# Reading a minibinder interface against a YdhG-like domain-containing protein

The target was a YdhG-like domain-containing protein, with this sequence: MNIKKPTTINEYIGSFPNDVQEILEEIRMTIQKAAPDAKEKISYSMPAFDQNGIVVYFAAFKNHIGLYALPSGHETFKEELSKYKSGKGSVQFPLNEPMPFALITKIVKFRVKENLEKKVKI

The starting minibinder had this sequence: MKEIVRKLQRVHDFLVMAMFRIDKRLSQKDLKAFAKVVYEGQKALKEYPDADPDDRQRAENLIEEILYFLVVFNGVEAVEREERKQ

This is the structural model for those sequences.
Amino acid sequence: MNIKKPTTINEYIGSFPNDVQEILEEIRMTIQKAAPDAKEKISYSMPAFDQNGIVVYFAAFKNHIGLYALPSGHETFKEELSKYKSGKGSVQFPLNEPMPFALITKIVKFRVKENLEKKVKI
Amino acid sequence: MKEIVRKLQRVHDFLVMAMFRIDKRLSQKDLKAFAKVVYEGQKALKEYPDADPDDRQRAENLIEEILYFLVVFNGVEAVEREERKQ
């Protein structure tokens, strides 16, 4: 019954197989812990966290997790990201490898700080 | 295969950046152009089954993500079109 567009992260996660659900929930909790004041939402039909603007999106695909966090976060952690397939503001984490929760935490904390600094300049 | 991966990566980068901008719309011209690059990628995967497996896997992963993004961006435009009819 999960063929509709999700309206919550719970609904999004529930549309996947159980082993993928566990990974997605661990990523969600990692982000919540790194950004305790961020608001969960669905944007572009995928999980997003918002604190003075979007902090991060993530989504599951057939064989990987996509994490989307802007180029600035990507460049700051370029060395730690070098073993993953990545783009300007994106990285792919294979589902058949352990998730790098510590790196995800670092990226999210950086993005929160970046968003808060932009708000001050209004 | 490396050339098509590069084209797919540029499309993917553009779509990811667009998800963070205030103006979240893409023109129909952009959507069609990106769909054409996806088609070229799918064709290359069929034509070069013996290409570097890493390049092939990268192309497959990029196509999967781009197709997903094209659907969600098109869905946003469809909702806005419905609102204009009211």
């Amino acid at each position: 019954m999960n063929i509709k567009k999700p309206t919550t992260i719970n609904e999004y996660i529930g549309s996947f197989p159980n082993d993928v659900q566990e990974i997605l929930e661990e990523i969600r909790m990692t982000i919540q812990k790194a950004a305790p004041d961020a608001k969960e939402k669905i944007s572009y039909s995928m999980p997003a966290f918002d604190q003075n603007g979007i902090v991060v999106y993530f989504a599951a695909f057939k064989n990987h997790i996509g994490l989307y966090a802007l180029p600035s976060g990507h460049e700051t952690f370029k060395e730690e990201l070098s073993k993953y397939k990545s783009g300007k503001g994106s990285v792919q984490f294979p589902l058949n490898e352990p998730m790098p929760f510590a790196l995800i935490t670092k990226i999210v904390k950086f993005r929160v700080k970046e968003n808060l600094e932009k708000k001050v300049k209004i | 295969m490396k050339e098509i991966v590069r084209k797919l990566q540029r499309v993917h980068d553009f779509l990811v950046m667009a998800m963070f901008r205030i103006d979240k719309r893409l023109s129909q011209k952009d959507l069609k152009a990106f769909a054409k690059v996806v088609y070229e990628g799918q064709k290359a995967l069929k034509e070069y089954p013996d290409a570097d497996p890493d390049d092939r896997q990268r192309a497959e992963n990029l196509i999967e993500e781009i197709l997903y993004f094209l659907v969600v961006f098109n869905g946003v435009e469809a909702v806005e079109r419905e609102e204009r009819k009211q």

All structures and binding outcomes described here were computed predictions, not measurements.

## The contacts with target Lys85 and Lys88

The first variant carried Asp54→Ala in binder helix 3, where the aspartate had only grazed target Lys85. Following this mutation, the target was predicted to be bound far worse than by the starting design, which remained the baseline. The variant could not be placed reliably on the target. A negative charge near the lysine may have mattered more than the light contact suggested.

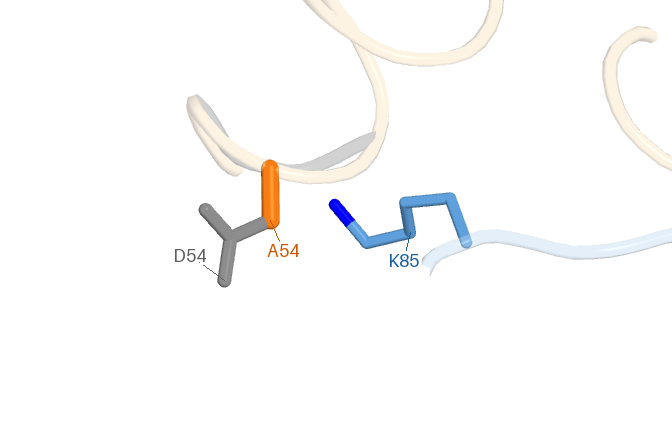
Asp54→Ala beside target Lys85, with the variant laid onto the baseline pose, the old side chain in gray, the new one in orange and the target residue in blue. These views use one predicted model apiece and draw its polar contacts as dashes; some don't hold up in repeat predictions, and the text doesn't count them.

Asp13→Asn and Phe20→Arg came together in binder helix 1. Asp13 had rested against target Lys88 and hydrogen-bonded to its backbone, while Phe20 had sat among target Ile54, Tyr57, Tyr68, Ala69 and Leu70. Introducing the pair lowered predicted binding sharply, and it was dropped. The binder took a different pose, in which neither new residue held a steady contact. Arginine's charge probably suited the hydrophobic patch poorly, but either mutation could have been responsible.

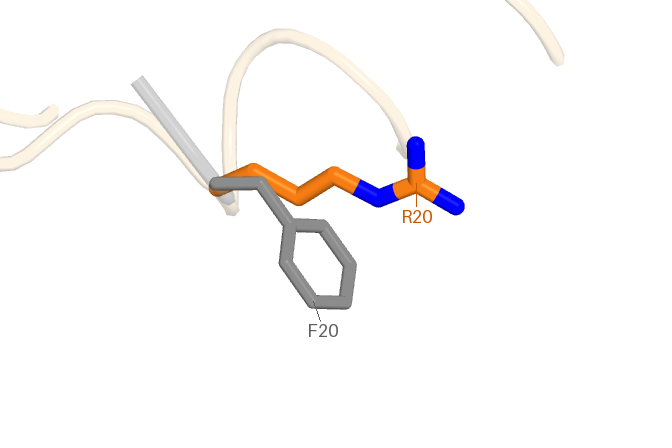
Phe20→Arg, with the old binder laid onto the new pose.

Asp54→Pro again replaced the binder aspartate that brushed target Lys85. Predicted binding went down steeply, and the baseline stood. No dependable pose emerged. Proline can distort a helix, but alanine had fared similarly, so loss of the aspartate was the simpler inference.

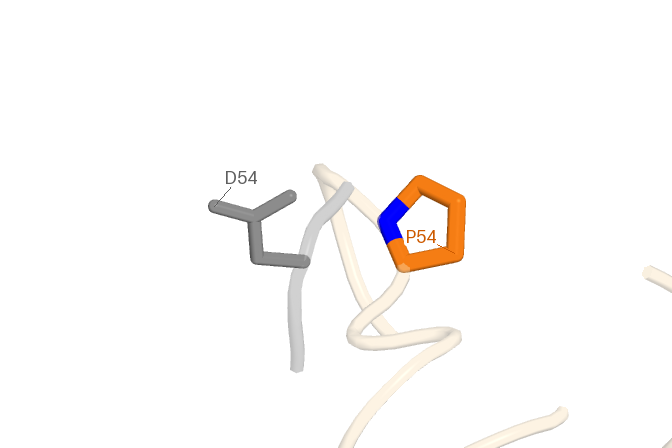
Asp54→Pro, with the variant laid onto the baseline pose.

## Helix 3 beside target Gln92

Arg58→Gln replaced a binder arginine that lay against target Lys85 and hydrogen-bonded to target Gln92 and the Ser86 backbone. Modelled in complex with the target, this variant appeared to be a stronger binder, and it became the baseline. Glutamine kept the Lys85 and Gln92 contacts but gave up Ser86. Binder Asn61 now also leaned on Gln92, while binder Glu65 lost its hydrogen bond there. Removing a positive charge from beside a lysine plausibly outweighed the lost bonds.

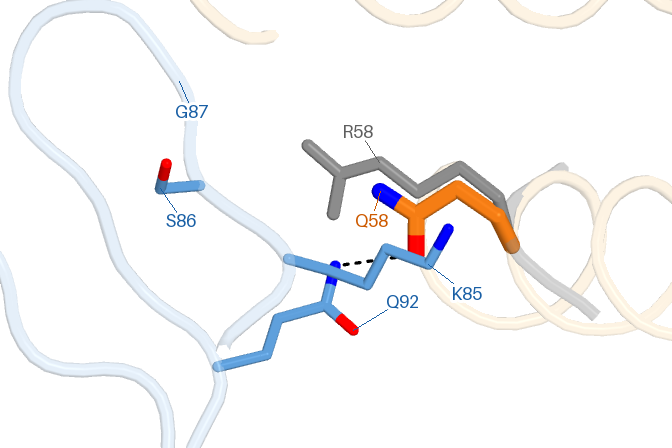
Arg58→Gln with target Lys85, Ser86, Gly87 and Gln92.

The next change was Asn61→Tyr, at a binder residue that touched target His64 and Gln92 and hydrogen-bonded to the latter. The predicted outcome was essentially no change in binding, so asparagine stayed. Tyrosine lay against target His64, Lys85 and Gln92. Binder positions 58 and 61 lost their hydrogen bonds to Gln92 while binder Glu65 regained one, suggesting a roughly even trade once the ring's added packing was included.

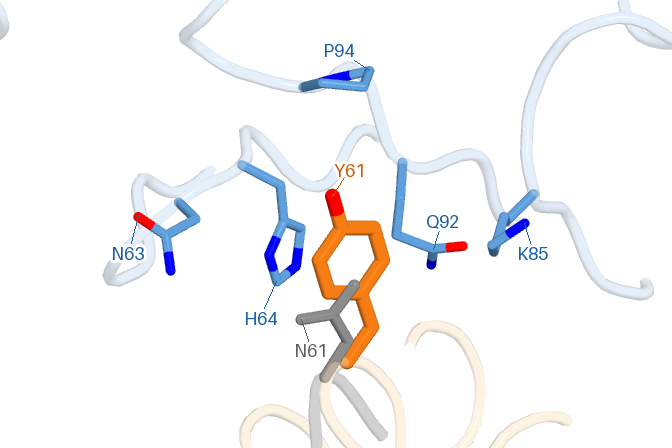
Asn61→Tyr with target residues including His64, Lys85 and Gln92.

## Helix 4

Glu83→Leu altered a binder residue with no steady contact with the target. For the binder in complex, this was predicted to be an affinity-enhancing change, and it joined Gln58 in the baseline. Leucine made no lasting contact either, although binder Tyr68 gained a hydrogen bond to the backbone of target Tyr44. The contacts at position 83 did not explain the gain, so the effect was presumably indirect.

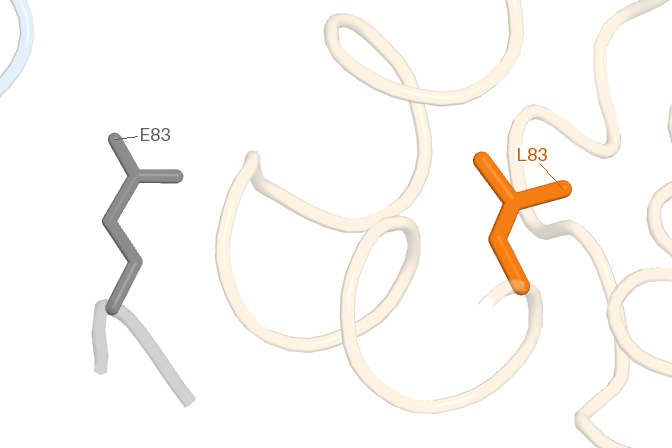
Glu83→Leu, with the old binder laid onto the new pose.

## The middle of helix 3 and the loop after helix 1

Glu65→Leu removed a binder glutamate that nestled against target Phe61, His64 and Tyr68 and hydrogen-bonded to the last two. Following this mutation, the target was expected to be bound far worse than by the baseline, and glutamate was retained. The complex had no trustworthy pose. Leucine cannot make those side-chain hydrogen bonds, but its shape could equally have been at fault, and the cause stayed open.

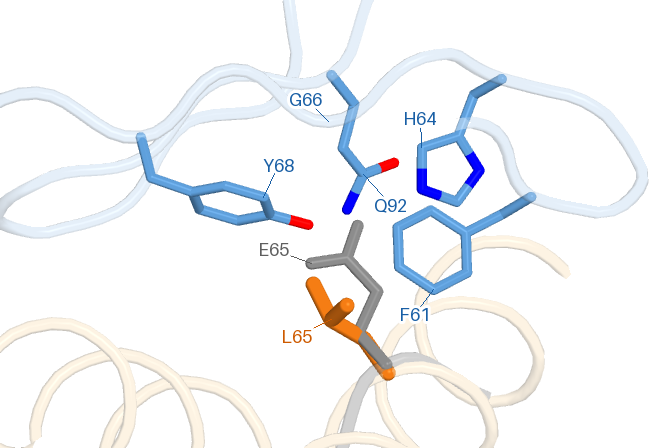
Glu65→Leu, laid onto the baseline pose, with target Phe61, His64, Gly66, Tyr68 and Gln92.

Ile22→Gly in the binder loop was paired with Leu62→Asn in helix 3. Ile22 had made no steady contact, and Leu62 had just reached target Gln92. Introducing both raised predicted binding, and both were carried forward. Asn62 hydrogen-bonded to Gln92, as did binder Glu65, while binder Gln58 lost that bond. Gly22 skimmed target Tyr44, the backbone of binder Asp23 bonded to that tyrosine, and binder Gln57 met target Lys85. An amide probably suited the polar Gln92 better than leucine had, and glycine may have let the loop settle, but neither mutation was tested alone.

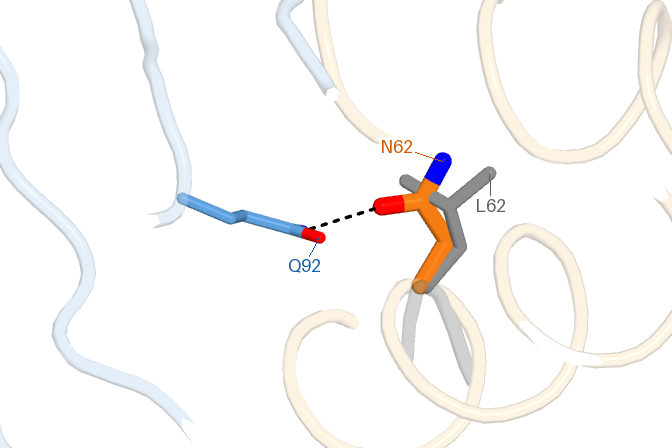
Leu62→Asn with target Gln92.

Glu65→Ile revisited the binder glutamate, which now touched target Phe61 and hydrogen-bonded to target His64, Tyr68 and Gln92. Predicted binding stayed about where it was, and the mutation was not kept. Isoleucine lay against Phe61 and His64 without those bonds, and contacts shifted along binder helix 1. The bonds therefore seemed dispensable here. Since both the side chain and the baseline differed from the leucine variant, the contrast could not be assigned to either.

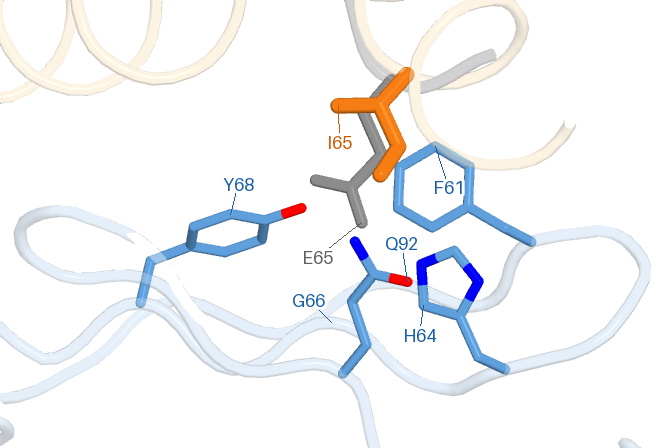
Glu65→Ile with target Phe61, His64, Gly66, Tyr68 and Gln92.

Asp23→Glu lengthened the binder loop residue whose backbone bonded to target Tyr44. The modelled variant seemed no different as a binder and was set aside. The bond persisted, probably because a main-chain interaction depends little on side-chain length.

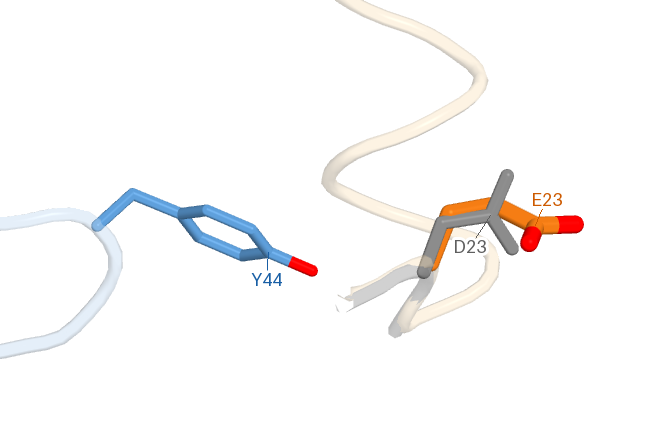
Asp23→Glu with target Tyr44.

## The hydrophobic patch around target Tyr68

Two changes were made to the binder: Phe20→Leu and Glu64→Asp. Phe20 had covered target Ile54, Tyr57, Tyr68, Ala69 and Leu70, while Glu64 had touched target Phe61 and Lys62 and bonded to the lysine's backbone. The computed outcome was little change in binding, and neither was adopted. Leucine reached only Tyr57 and Leu70, and aspartate merely brushed Phe61 and Lys62. New contacts, including binder Val16 with target Ser90 and binder Met17 with target Lys88, may have offset the losses.

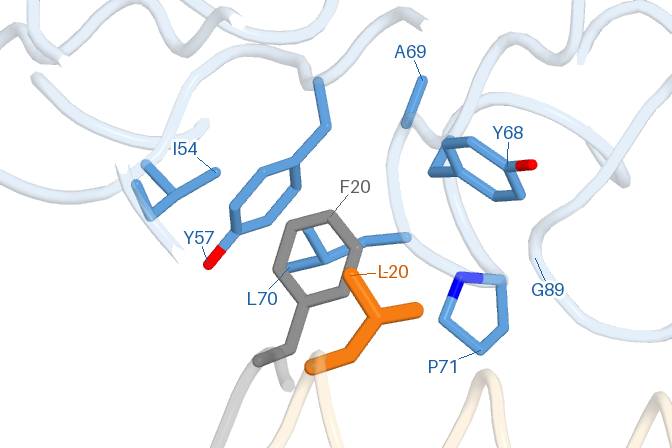
Phe20→Leu with target residues including Ile54, Tyr57, Tyr68 and Leu70.

Met17→Gln replaced a binder methionine that rested on target Leu70 and Pro71. In the predicted complex this was an affinity-neutral change, so methionine stayed. Glutamine instead hydrogen-bonded to the backbone of target Lys88, apparently exchanging nonpolar packing for a polar contact of similar worth.

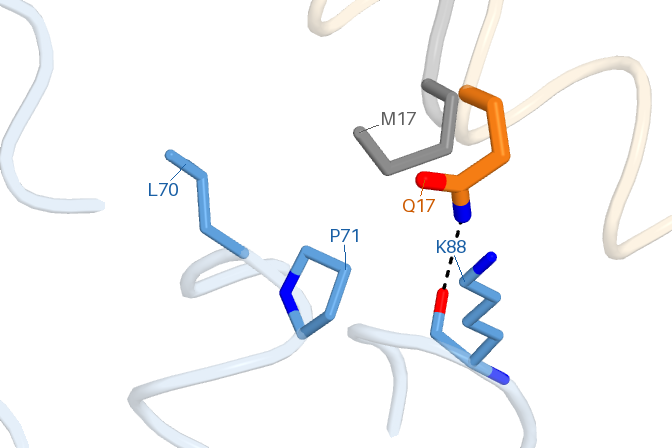
Met17→Gln with target Leu70, Pro71 and Lys88.

Phe69→Leu removed a binder ring that sat against target Met46 and Tyr68. Afterwards, the target was predicted to be bound about as well as by the baseline, which was retained. Leucine kept only a faint contact with Met46, suggesting that the ring's packing had not been essential.

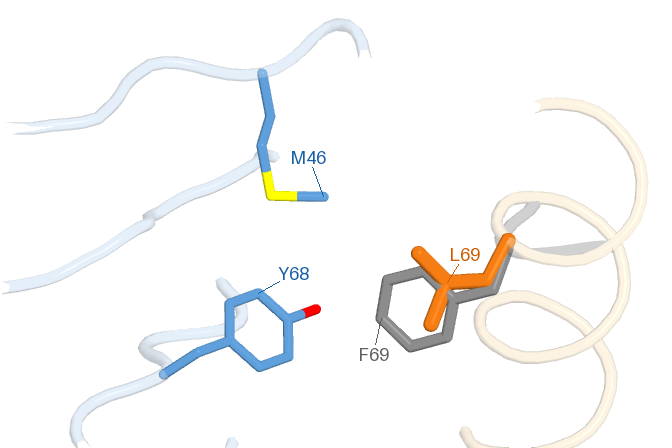
Phe69→Leu with target Met46 and Tyr68.

## Helices 3 and 4, from target Gln92 to Met1

Val76→Ile enlarged a residue in binder helix 4 that touched target Met1. Introducing it left predicted binding intact, and the baseline was unchanged. Isoleucine touched the same methionine, so its extra carbon apparently added little.

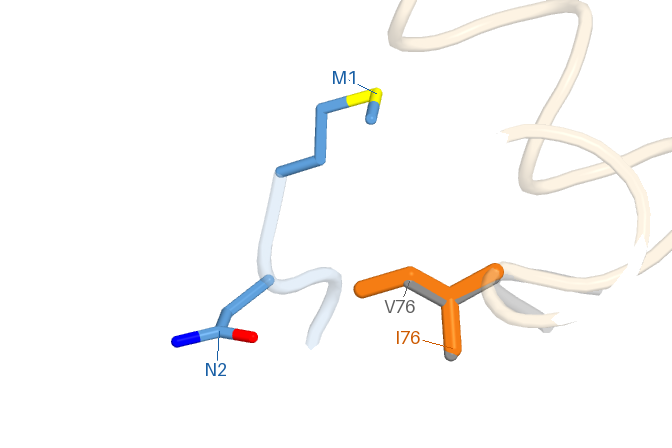
Val76→Ile with target Met1 and Asn2.

Asn61→Ser shortened the binder residue that leaned on target His64 and Gln92 and hydrogen-bonded to Gln92. Computed binding stayed roughly level, and asparagine was kept. Serine preserved the bond but lost the packing, the reverse of tyrosine. Neither interaction appeared to be individually required.

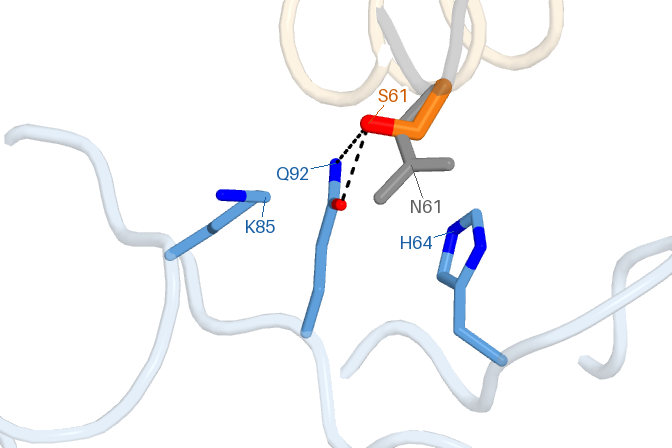
Asn61→Ser with target His64, Lys85 and Gln92.

Val79→Trp changed another binder valine in contact with target Met1. Modelled with the target, the variant appeared to be a weaker binder and was discarded. Tryptophan held no steady target contact, perhaps because its large ring system could not fit where valine had.

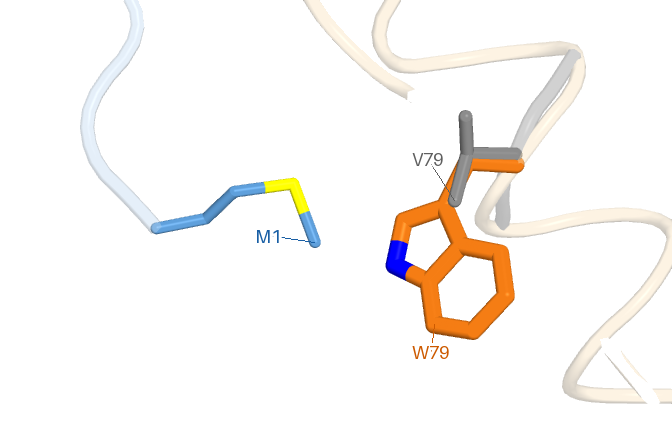
Val79→Trp with target Met1.

The change Val71→Phe was made in binder helix 3, where valine lay against target Met1 and Ile3. The predicted outcome was much the same binding, and valine stayed. Phenylalanine kept both partners, but binder Leu67 and Val79 lost touch with Met1. The ring may have displaced as much packing as it supplied.

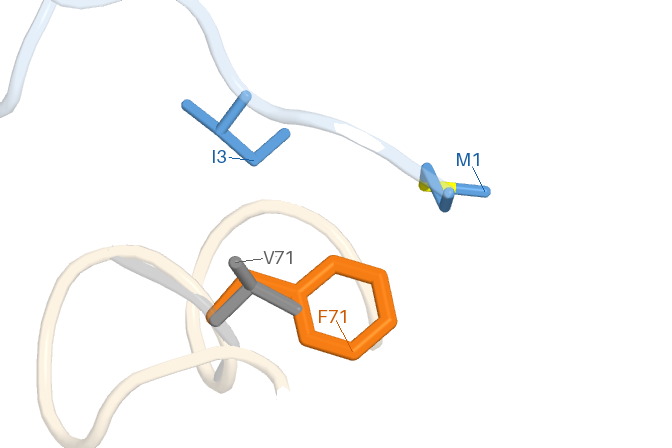
Val71→Phe with target Met1 and Ile3.

## Along helix 1

Gln9→Leu altered a binder residue that only skimmed target Ser86 and Gly87. For the modelled complex, this was an affinity-neutral change, and it was not carried forward. Leucine touched the same residues just as lightly, probably because this loop offered little hydrophobic surface.

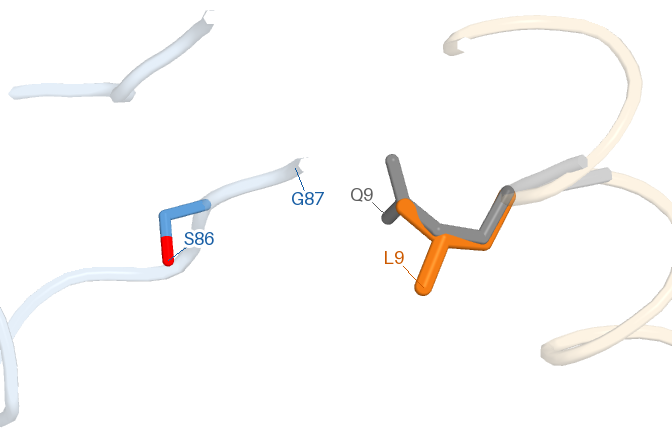
Gln9→Leu with target Ser86 and Gly87.

Phe20→Ser removed the binder ring from its patch of target Ile54, Tyr57, Tyr68, Ala69 and Leu70. Following this mutation, the target was predicted to be bound about as well as before, and the baseline stood. Serine only grazed target Leu70 and Pro71. Binder Met17 and Met19 lost contacts, while binder Val16 reached target Ser90 and the backbone of binder Gly22 bonded to target Tyr44. With leucine and serine both tolerated, the ring seemed optional. The earlier loss with Asp13→Asn and Phe20→Arg more likely reflected arginine's charge or length, the missing aspartate, or both.

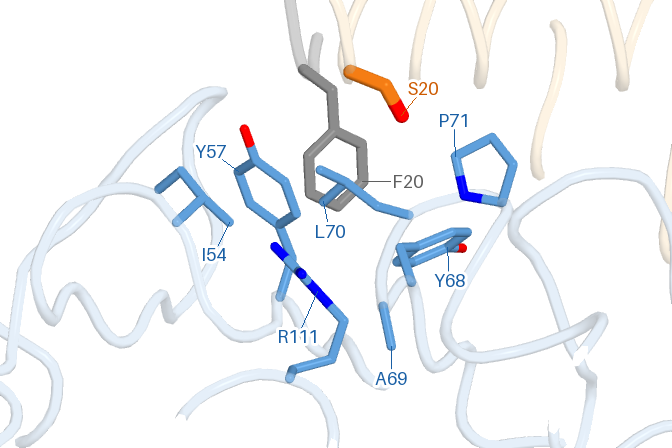
Phe20→Ser with target residues including Tyr57, Tyr68, Leu70 and Pro71.

## The whole interface

The best design carried Ile22→Gly, Arg58→Gln, Leu62→Asn and Glu83→Leu, and was predicted to bind far better than the start, with a confidently modelled interface.

Its sequence was: MKEIVRKLQRVHDFLVMAMFRGDKRLSQKDLKAFAKVVYEGQKALKEYPDADPDDRQQAENNIEEILYFLVVFNGVEAVERELRKQ

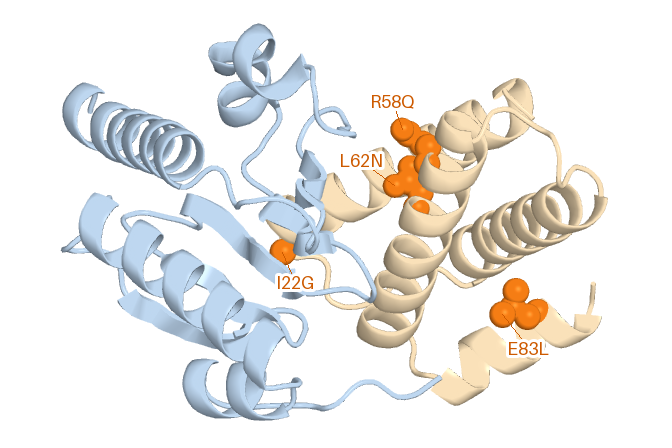
The whole final complex, with the target in pale blue, the binder in pale orange and the side chains that differ from the start as orange spheres.

The predictions favored a polar stretch of binder helix 3 facing target Lys85 and Gln92. That meant aspartate at 54, which formed a salt bridge with Lys85 in the final model, and neutral glutamine over arginine at 58. Asparagine at 62 was favored together with glycine at 22, as was leucine at 83, away from the contacts. Glutamate was the safest choice at 65, although isoleucine was tolerated in the final background.

Binder Val16, Met19, Tyr68, Val72 and Phe73 supplied nonpolar and aromatic surface against target Tyr44, Met46, Tyr57, Phe61 and Tyr68, though none was varied. Binder positions 9, 17, 20, 23, 61, 64, 69, 71 and 76 accepted substitutions without predicted gain. The predictions argued against alanine or proline at binder position 54, tryptophan in place of the compact valine at 79, asparagine at 13 combined with arginine at 20, and, in the background tested, leucine at 65.